# Fitting a minibinder to the strands and helices of a hydrolase

A site that combines beta-strand backbone with nonpolar side chains poses two chemical problems at once. A binder must line up hydrogen bonds with the backbone while covering the hydrophobic surface with side chains of matching shape. Here the site belongs to an alpha/beta fold hydrolase from Streptococcus uberis, possibly one domain of the protein, and the binder has 88 residues.

Target sequence: MLFHTKSGHHIYYEVHGKGKAIVCFHGNGQSVSYFKPQLPLAAAFQLILIDTPGHGQSSPLKEKLTFAAIATEVKELLDSLDLEDYVLVGHSDGANLAVAFEMYIPKTSQECY

Starting binder: LPLPESVEVFPLPDGNLGLLIRDANGNVSFHYARYDPATDIYATDYDSTDDGRTYRMRARARRLADGRLILRIFDENGLRYEATYERR

A model of the two together, with the target as the first chain:
Amino acid sequence: MLFHTKSGHHIYYEVHGKGKAIVCFHGNGQSVSYFKPQLPLAAAFQLILIDTPGHGQSSPLKEKLTFAAIATEVKELLDSLDLEDYVLVGHSDGANLAVAFEMYIPKTSQECY
Amino acid sequence: LPLPESVEVFPLPDGNLGLLIRDANGNVSFHYARYDPATDIYATDYDSTDDGRTYRMRARARRLADGRLILRIFDENGLRYEATYERR
Repeated sequence: MLFHTKSGHHIYYEVHGKGKAIVCFHGNGQSVSYFKPQLPLAAAFQLILIDTPGHGQSSPLKEKLTFAAIATEVKELLDSLDLEDYVLVGHSDGANLAVAFEMYIPKTSQECY
Repeated sequence: LPLPESVEVFPLPDGNLGLLIRDANGNVSFHYARYDPATDIYATDYDSTDDGRTYRMRARARRLADGRLILRIFDENGLRYEATYERR
């Protein structure tokens, strides 16, 4: 699925399963395909797999985005999904994005484990 | 090396486990551990990263006779995390 950001970028994402939402960030140089081994978790959780800007099927970056700009675009996507409660997880190098997103968006994600 | 600090275990409908792992740097990851009847062990491998370095972690869990679950996580240098979980 594609989400179009206010900046004119697009973000590719996949939604698998139903239940408690788990938002998954891949590592540097990866894409949503990295989470294929975790897809069975969708039997009990809603997995939201995101190609972050500059990766996979999301917009290539012409210029270096600040971390805050990346988090803002991802927040636009998550808001569009009308998620009230979700956990942010990162895999490999993507864990730093999850932590910093938590710091930039300090509200609902405080219920992460 | 950011050692695992806590792991939450989720029994899944298929009889396997979800592992929610938090490390010393605050990084959170979620992994699917598959049961192998030949070894009687739930297993998954995952990468942990710290300052550009990648460490291959091996998570292994086993049901004890009394129903408790013991979880161990190893890297190339040995045992890095151990916890025991009550039934359910």

Every structure and binding outcome here comes from prediction, and nothing has been measured.

At the start, strand 3 of the binder carries V28, whose backbone hydrogen-bonds to that of target G90. On the same strand, N27 meets target A95, F30 sits against target I22, L41 and F45, and Y32 covers target P40 and L41. From strand 1, F10 and L12 reach target F45 and L41, respectively.

Each round makes one substitution in the working design, the best binder so far.

## Across the binder's sheet

Round 1. What does T49V, on strand 4, do to predicted binding?

Result. It improves it, and V49 is kept. Both side chains rest against target S92, and binder V28 gains a contact with target V89. Valine replaces threonine's hydroxyl with a methyl, which may make the position easier to bury.

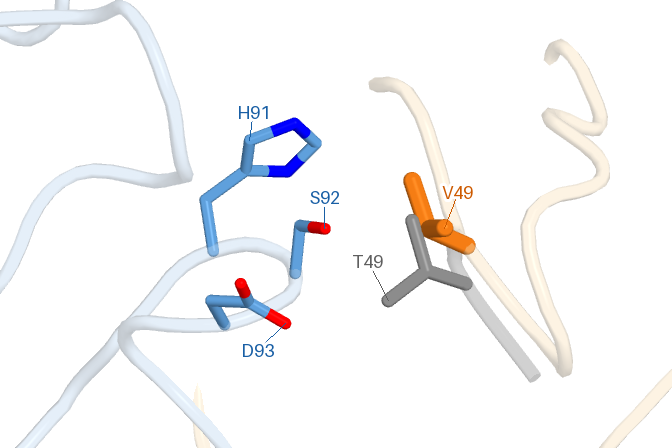
T49V near target H91, S92 and D93, with the old side chain in gray, the new one in orange and target residues in blue. Here and below, any dashes link polar atoms that lie close in one sampled model; the discussion ignores those that don't recur across predictions.

Round 2. How does Y32W, on strand 3, compare with the working design?

Result. It scores far below, so Y32 stays. Tyrosine lies against target P40 and L41 and makes a backbone hydrogen bond to target Q38. With tryptophan the binder cannot be placed reliably, perhaps because the larger ring fits this helix poorly.

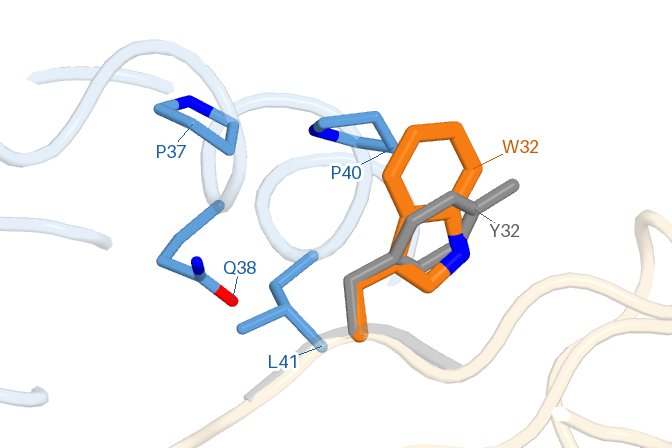
Y32W laid onto the earlier design's pose, with target P37, Q38, P40 and L41.

Round 3. What follows from R22Q, on strand 2?

Result. Predicted binding is much weaker, and R22 is retained. Arginine only grazes target Y113, yet the glutamine variant has no dependable binding mode. Length or charge may matter, but so light a contact does not explain so large a loss.

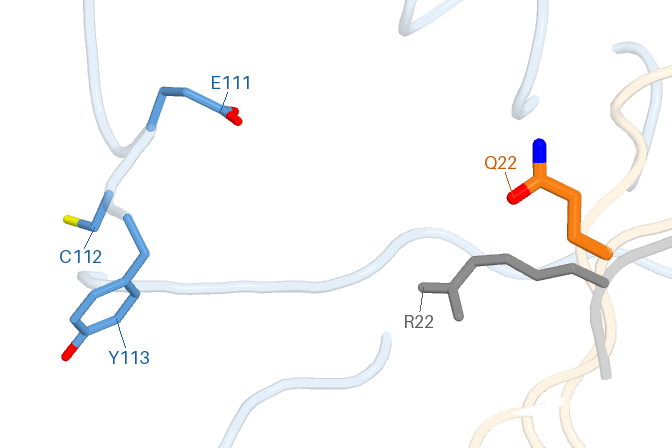
R22Q with target E111, C112 and Y113.

Round 4. How does F30L, on strand 3, fare?

Result. It comes out far behind in the prediction and is dropped. Phenylalanine spans target I22, L41 and F45, whereas leucine leaves the binder's placement uncertain. The smaller, branched side chain probably cannot cover the same hydrophobic surface as a flat ring.

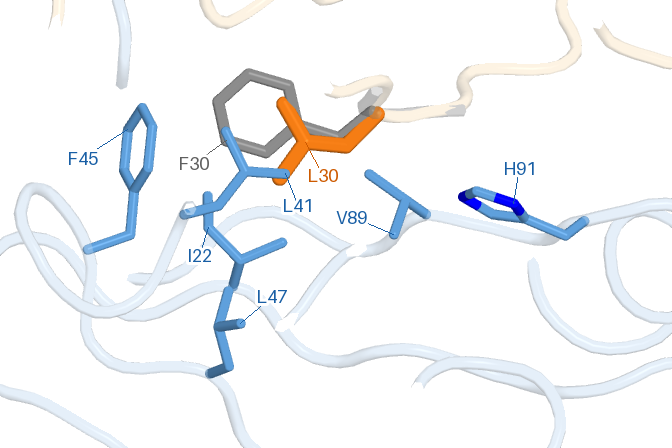
F30L with target I22, L41, F45, L47, V89 and H91.

Round 5. What is the effect of G18A, on strand 2?

Result. Predicted binding is reduced, so G18 stays. Glycine lightly touches target L41, while alanine meets target F45 and binder F30 gains a contact with target V89. These added contacts do not explain the loss, though the methyl may disturb nearby packing.

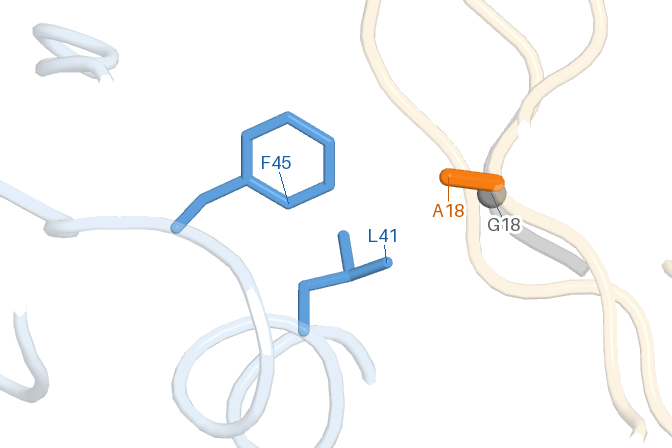
G18A with target L41 and F45.

Round 6. Where does F10Y, on strand 1, leave the design?

Result. It is predicted to be strongly deleterious and is discarded. Phenylalanine lies against target F45, and tyrosine yields no trustworthy complex. The only addition is a hydroxyl, which may be costly to bury in nonpolar surroundings.

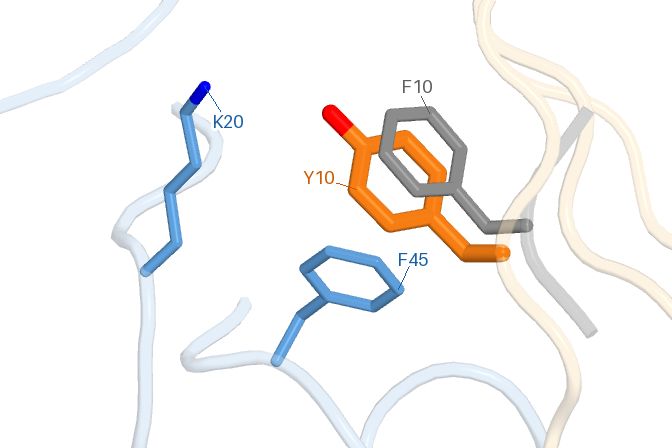
F10Y with target K20 and F45.

## Along the strand that pairs with the target

Round 7. What happens with G26K, on strand 3?

Result. Predicted binding is stronger, and K26 joins the working design. Glycine and lysine both just brush target V99, so the contacts offer no explanation. Replacing a flexible glycine might steady the strand.

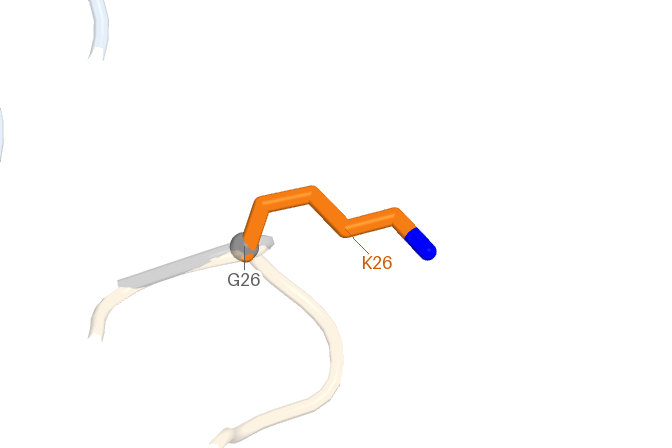
G26K, with no target residue close enough to be drawn.

Round 8. How does the prediction respond to Y32M?

Result. The variant scores far below the working design and is set aside. Tyrosine's contacts with target Q38, P40 and L41 give way to an uncertain arrangement. Together with round 2, this suggests that hydrophobic character alone is insufficient here.

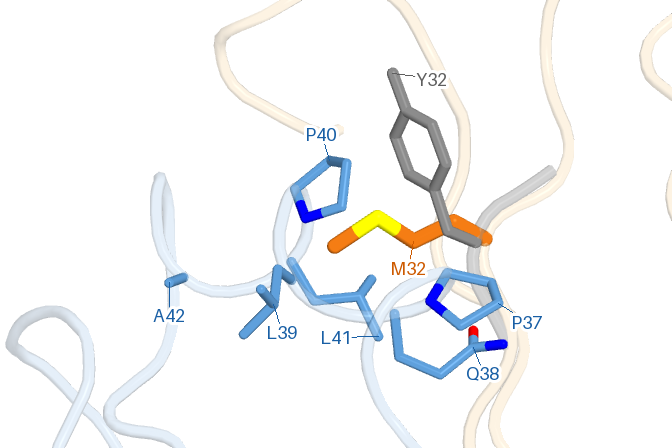
Y32M laid onto the earlier design's pose, with target P37, Q38, L39, P40, L41 and A42.

Round 9. What does V28I do on the same strand?

Result. It is predicted to be roughly neutral, and V28 remains. Isoleucine preserves the backbone hydrogen bond to target G90 and the packing against target V89, but lacks valine's contact with target Y113. Both residues are beta-branched and plausibly support the strand equally well.

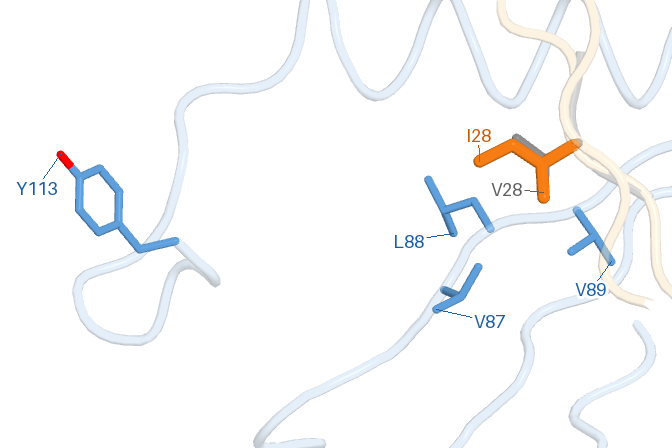
V28I with target V87, L88, V89 and Y113.

Round 10. What is the outcome of F30Y?

Result. Predicted binding is sharply reduced, so F30 stays. Where phenylalanine nestles among target I22, L41 and F45, tyrosine gives no reliable fit. Its hydroxyl probably brings unwelcome length and polarity to this hydrophobic patch.

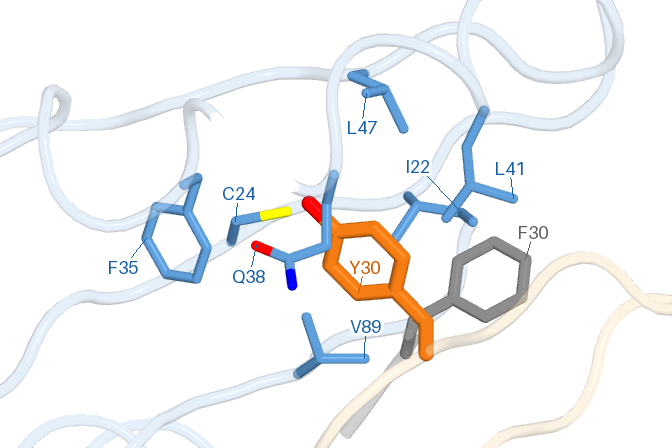
F30Y with target I22, C24, F35, Q38, L41, L47 and V89.

## From the periphery to the hydrophobic patch

Round 11. How does L17F, on strand 2, affect the design?

Result. Predicted binding is essentially unchanged, and L17 is retained. Neither side chain makes lasting contact with the target, which may be why one nonpolar residue can stand in for the other.

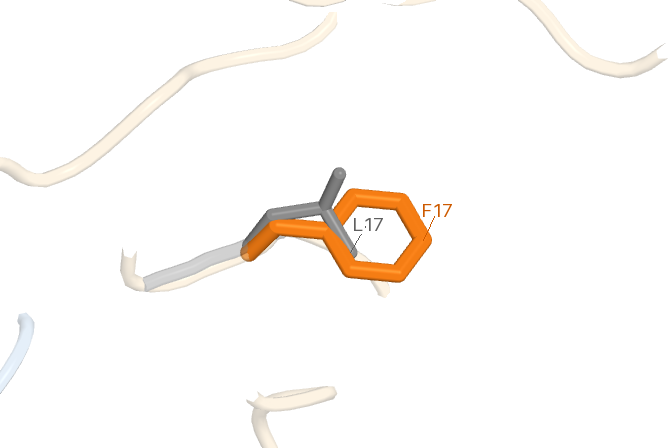
L17F, with no target residue near enough to show.

Round 12. What comes of E5L, on strand 1?

Result. It comes out ahead in the prediction, and L5 is carried forward. Neither residue consistently touches the target, so contacts do not account for the gain. An indirect effect on the binder's fold or net charge is possible.

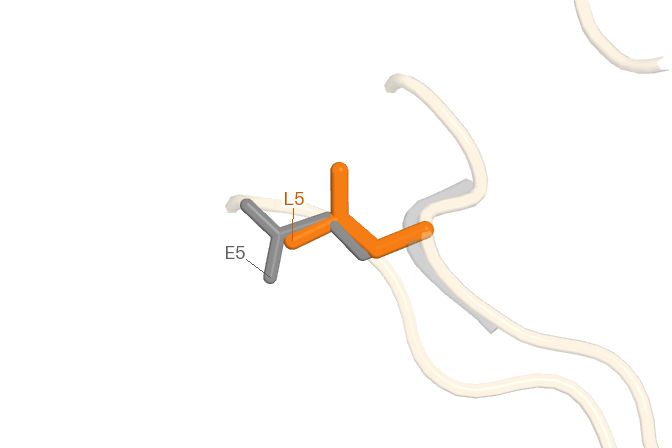
E5L, with no target residue within drawing range.

Round 13. With L5 in place, what does K26G do?

Result. Predicted binding is weaker, so K26 stays. The glancing contact with target V99 persists and again explains little. This reversal agrees with round 7, showing that lysine is also preferred in the new background.

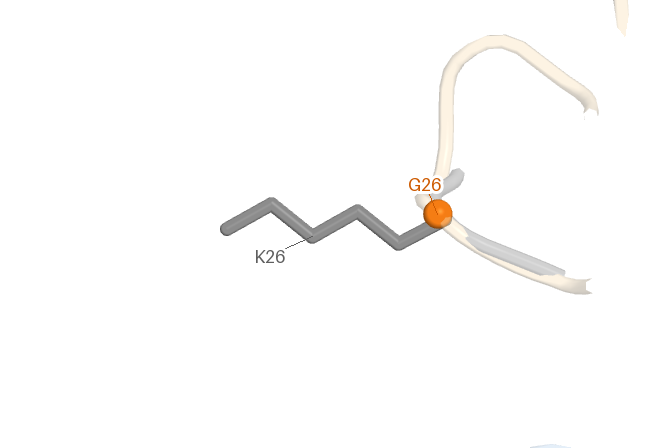
K26G, with no target residue close enough to appear.

Round 14. How does F30W compare with the working design?

Result. It falls far behind in the prediction and is not kept. Phenylalanine's packing against target I22, L41 and F45 is replaced by a poorly defined complex. With leucine and tyrosine also disfavored, the patch appears to select for a particular size and shape.

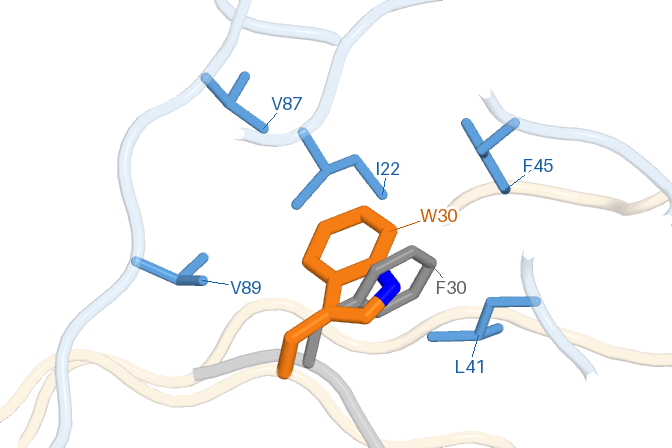
F30W with target I22, L41, F45, V87 and V89.

## Around the hydrophobic patch

Round 15. What is predicted for D47L, on strand 4?

Result. It scores about level with the working design, and D47 remains. Aspartate skims target H91, while leucine packs against it and binder Y32 gains packing against target Q38. As in round 5, additional contact does not bring stronger predicted binding.

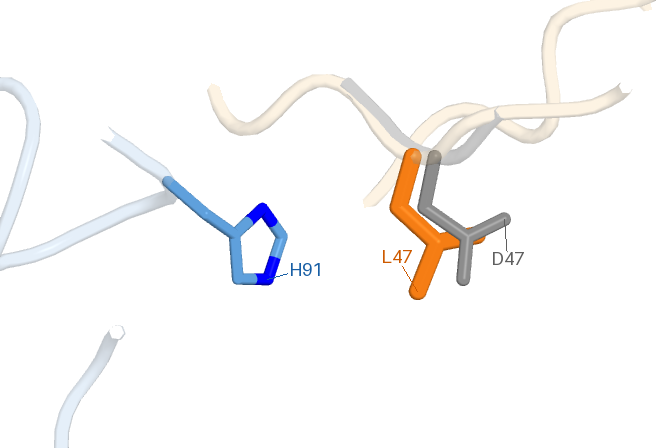
D47L with target H91.

Round 16. How does D23E, on strand 2, fare?

Result. It is predicted to be beneficial, and E23 enters the working design. Glutamate keeps the charge and adds a methylene, but neither residue steadily engages the target. The contacts leave the gain unexplained, although glutamate's greater tolerance for strand geometry could contribute.

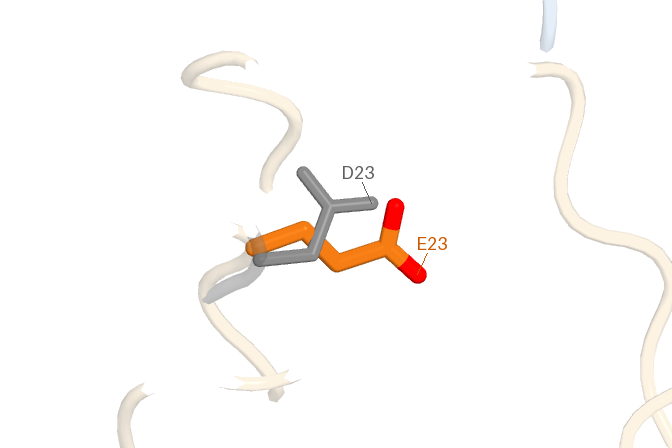
D23E, with no target residue near enough to be drawn.

Round 17. What does V49T do in this background?

Result. It scores below the working design, so V49 stays. Either side chain sits against target S92. The outcome mirrors round 1 and, since the two shapes are so similar, suggests a preference for the less polar residue.

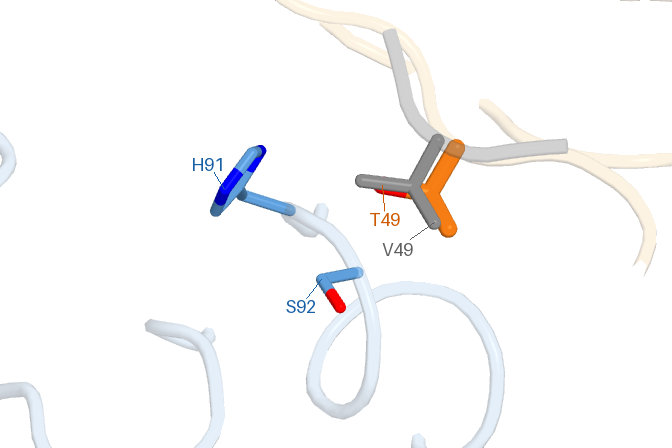
V49T with target H91 and S92.

Round 18. What is the effect of Y32L, on strand 3?

Result. Predicted binding is far weaker, and Y32 is retained. Tyrosine offers its hydrogen bond to target Q38 and its packing against target P40 and L41, while leucine leaves the docking in doubt. Like tryptophan and methionine, it seems unable to reproduce tyrosine's fit.

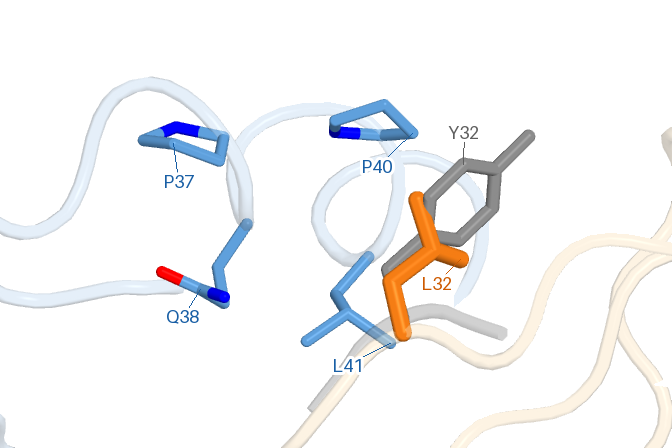
Y32L with target P37, Q38, P40 and L41.

## The whole interface

The best design carries T49V, G26K, E5L and D23E. It scores far above the starting binder, and its interface is predicted with confidence.

Final binder: LPLPLSVEVFPLPDGNLGLLIREANKNVSFHYARYDPATDIYATDYDSVDDGRTYRMRARARRLADGRLILRIFDENGLRYEATYERR

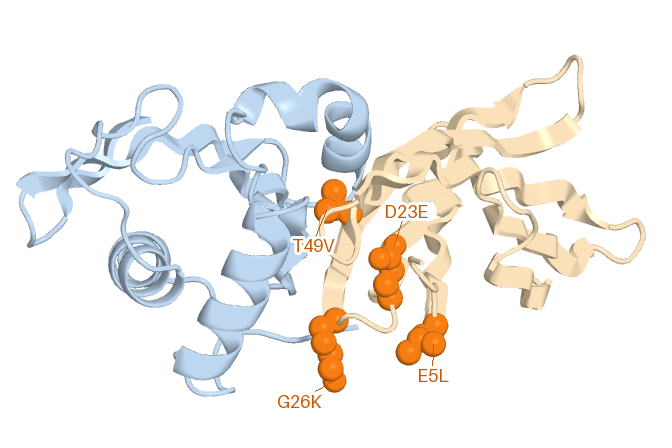
The final complex, with the target in pale blue, the binder in pale orange and side chains that differ from the start as orange spheres.

The predictions favor an aromatic core on the binder: phenylalanine at 30 against target I22, L41 and F45, phenylalanine at 10 against target F45, and tyrosine at 32 against target Q38, P40 and L41. Beside it, valine or isoleucine at 28 supports backbone pairing with target G90. Arginine is favored at 22, where it now lies against target Y113, and valine at 49, next to target S92. Binder L12, P13 and N27 complete the modelled interface at target L41, A43 and A95, respectively, though alternatives there are untested.

The predictions argue against resizing the side chains at binder positions 30 and 32, adding a hydroxyl at 10 or 30, or placing glutamine at 22 or alanine at 18. They favor leaving the aromatic core intact and refining the positions around it, with lysine at 26, leucine at 5 and glutamate at 23, even though these make little or no contact with the target.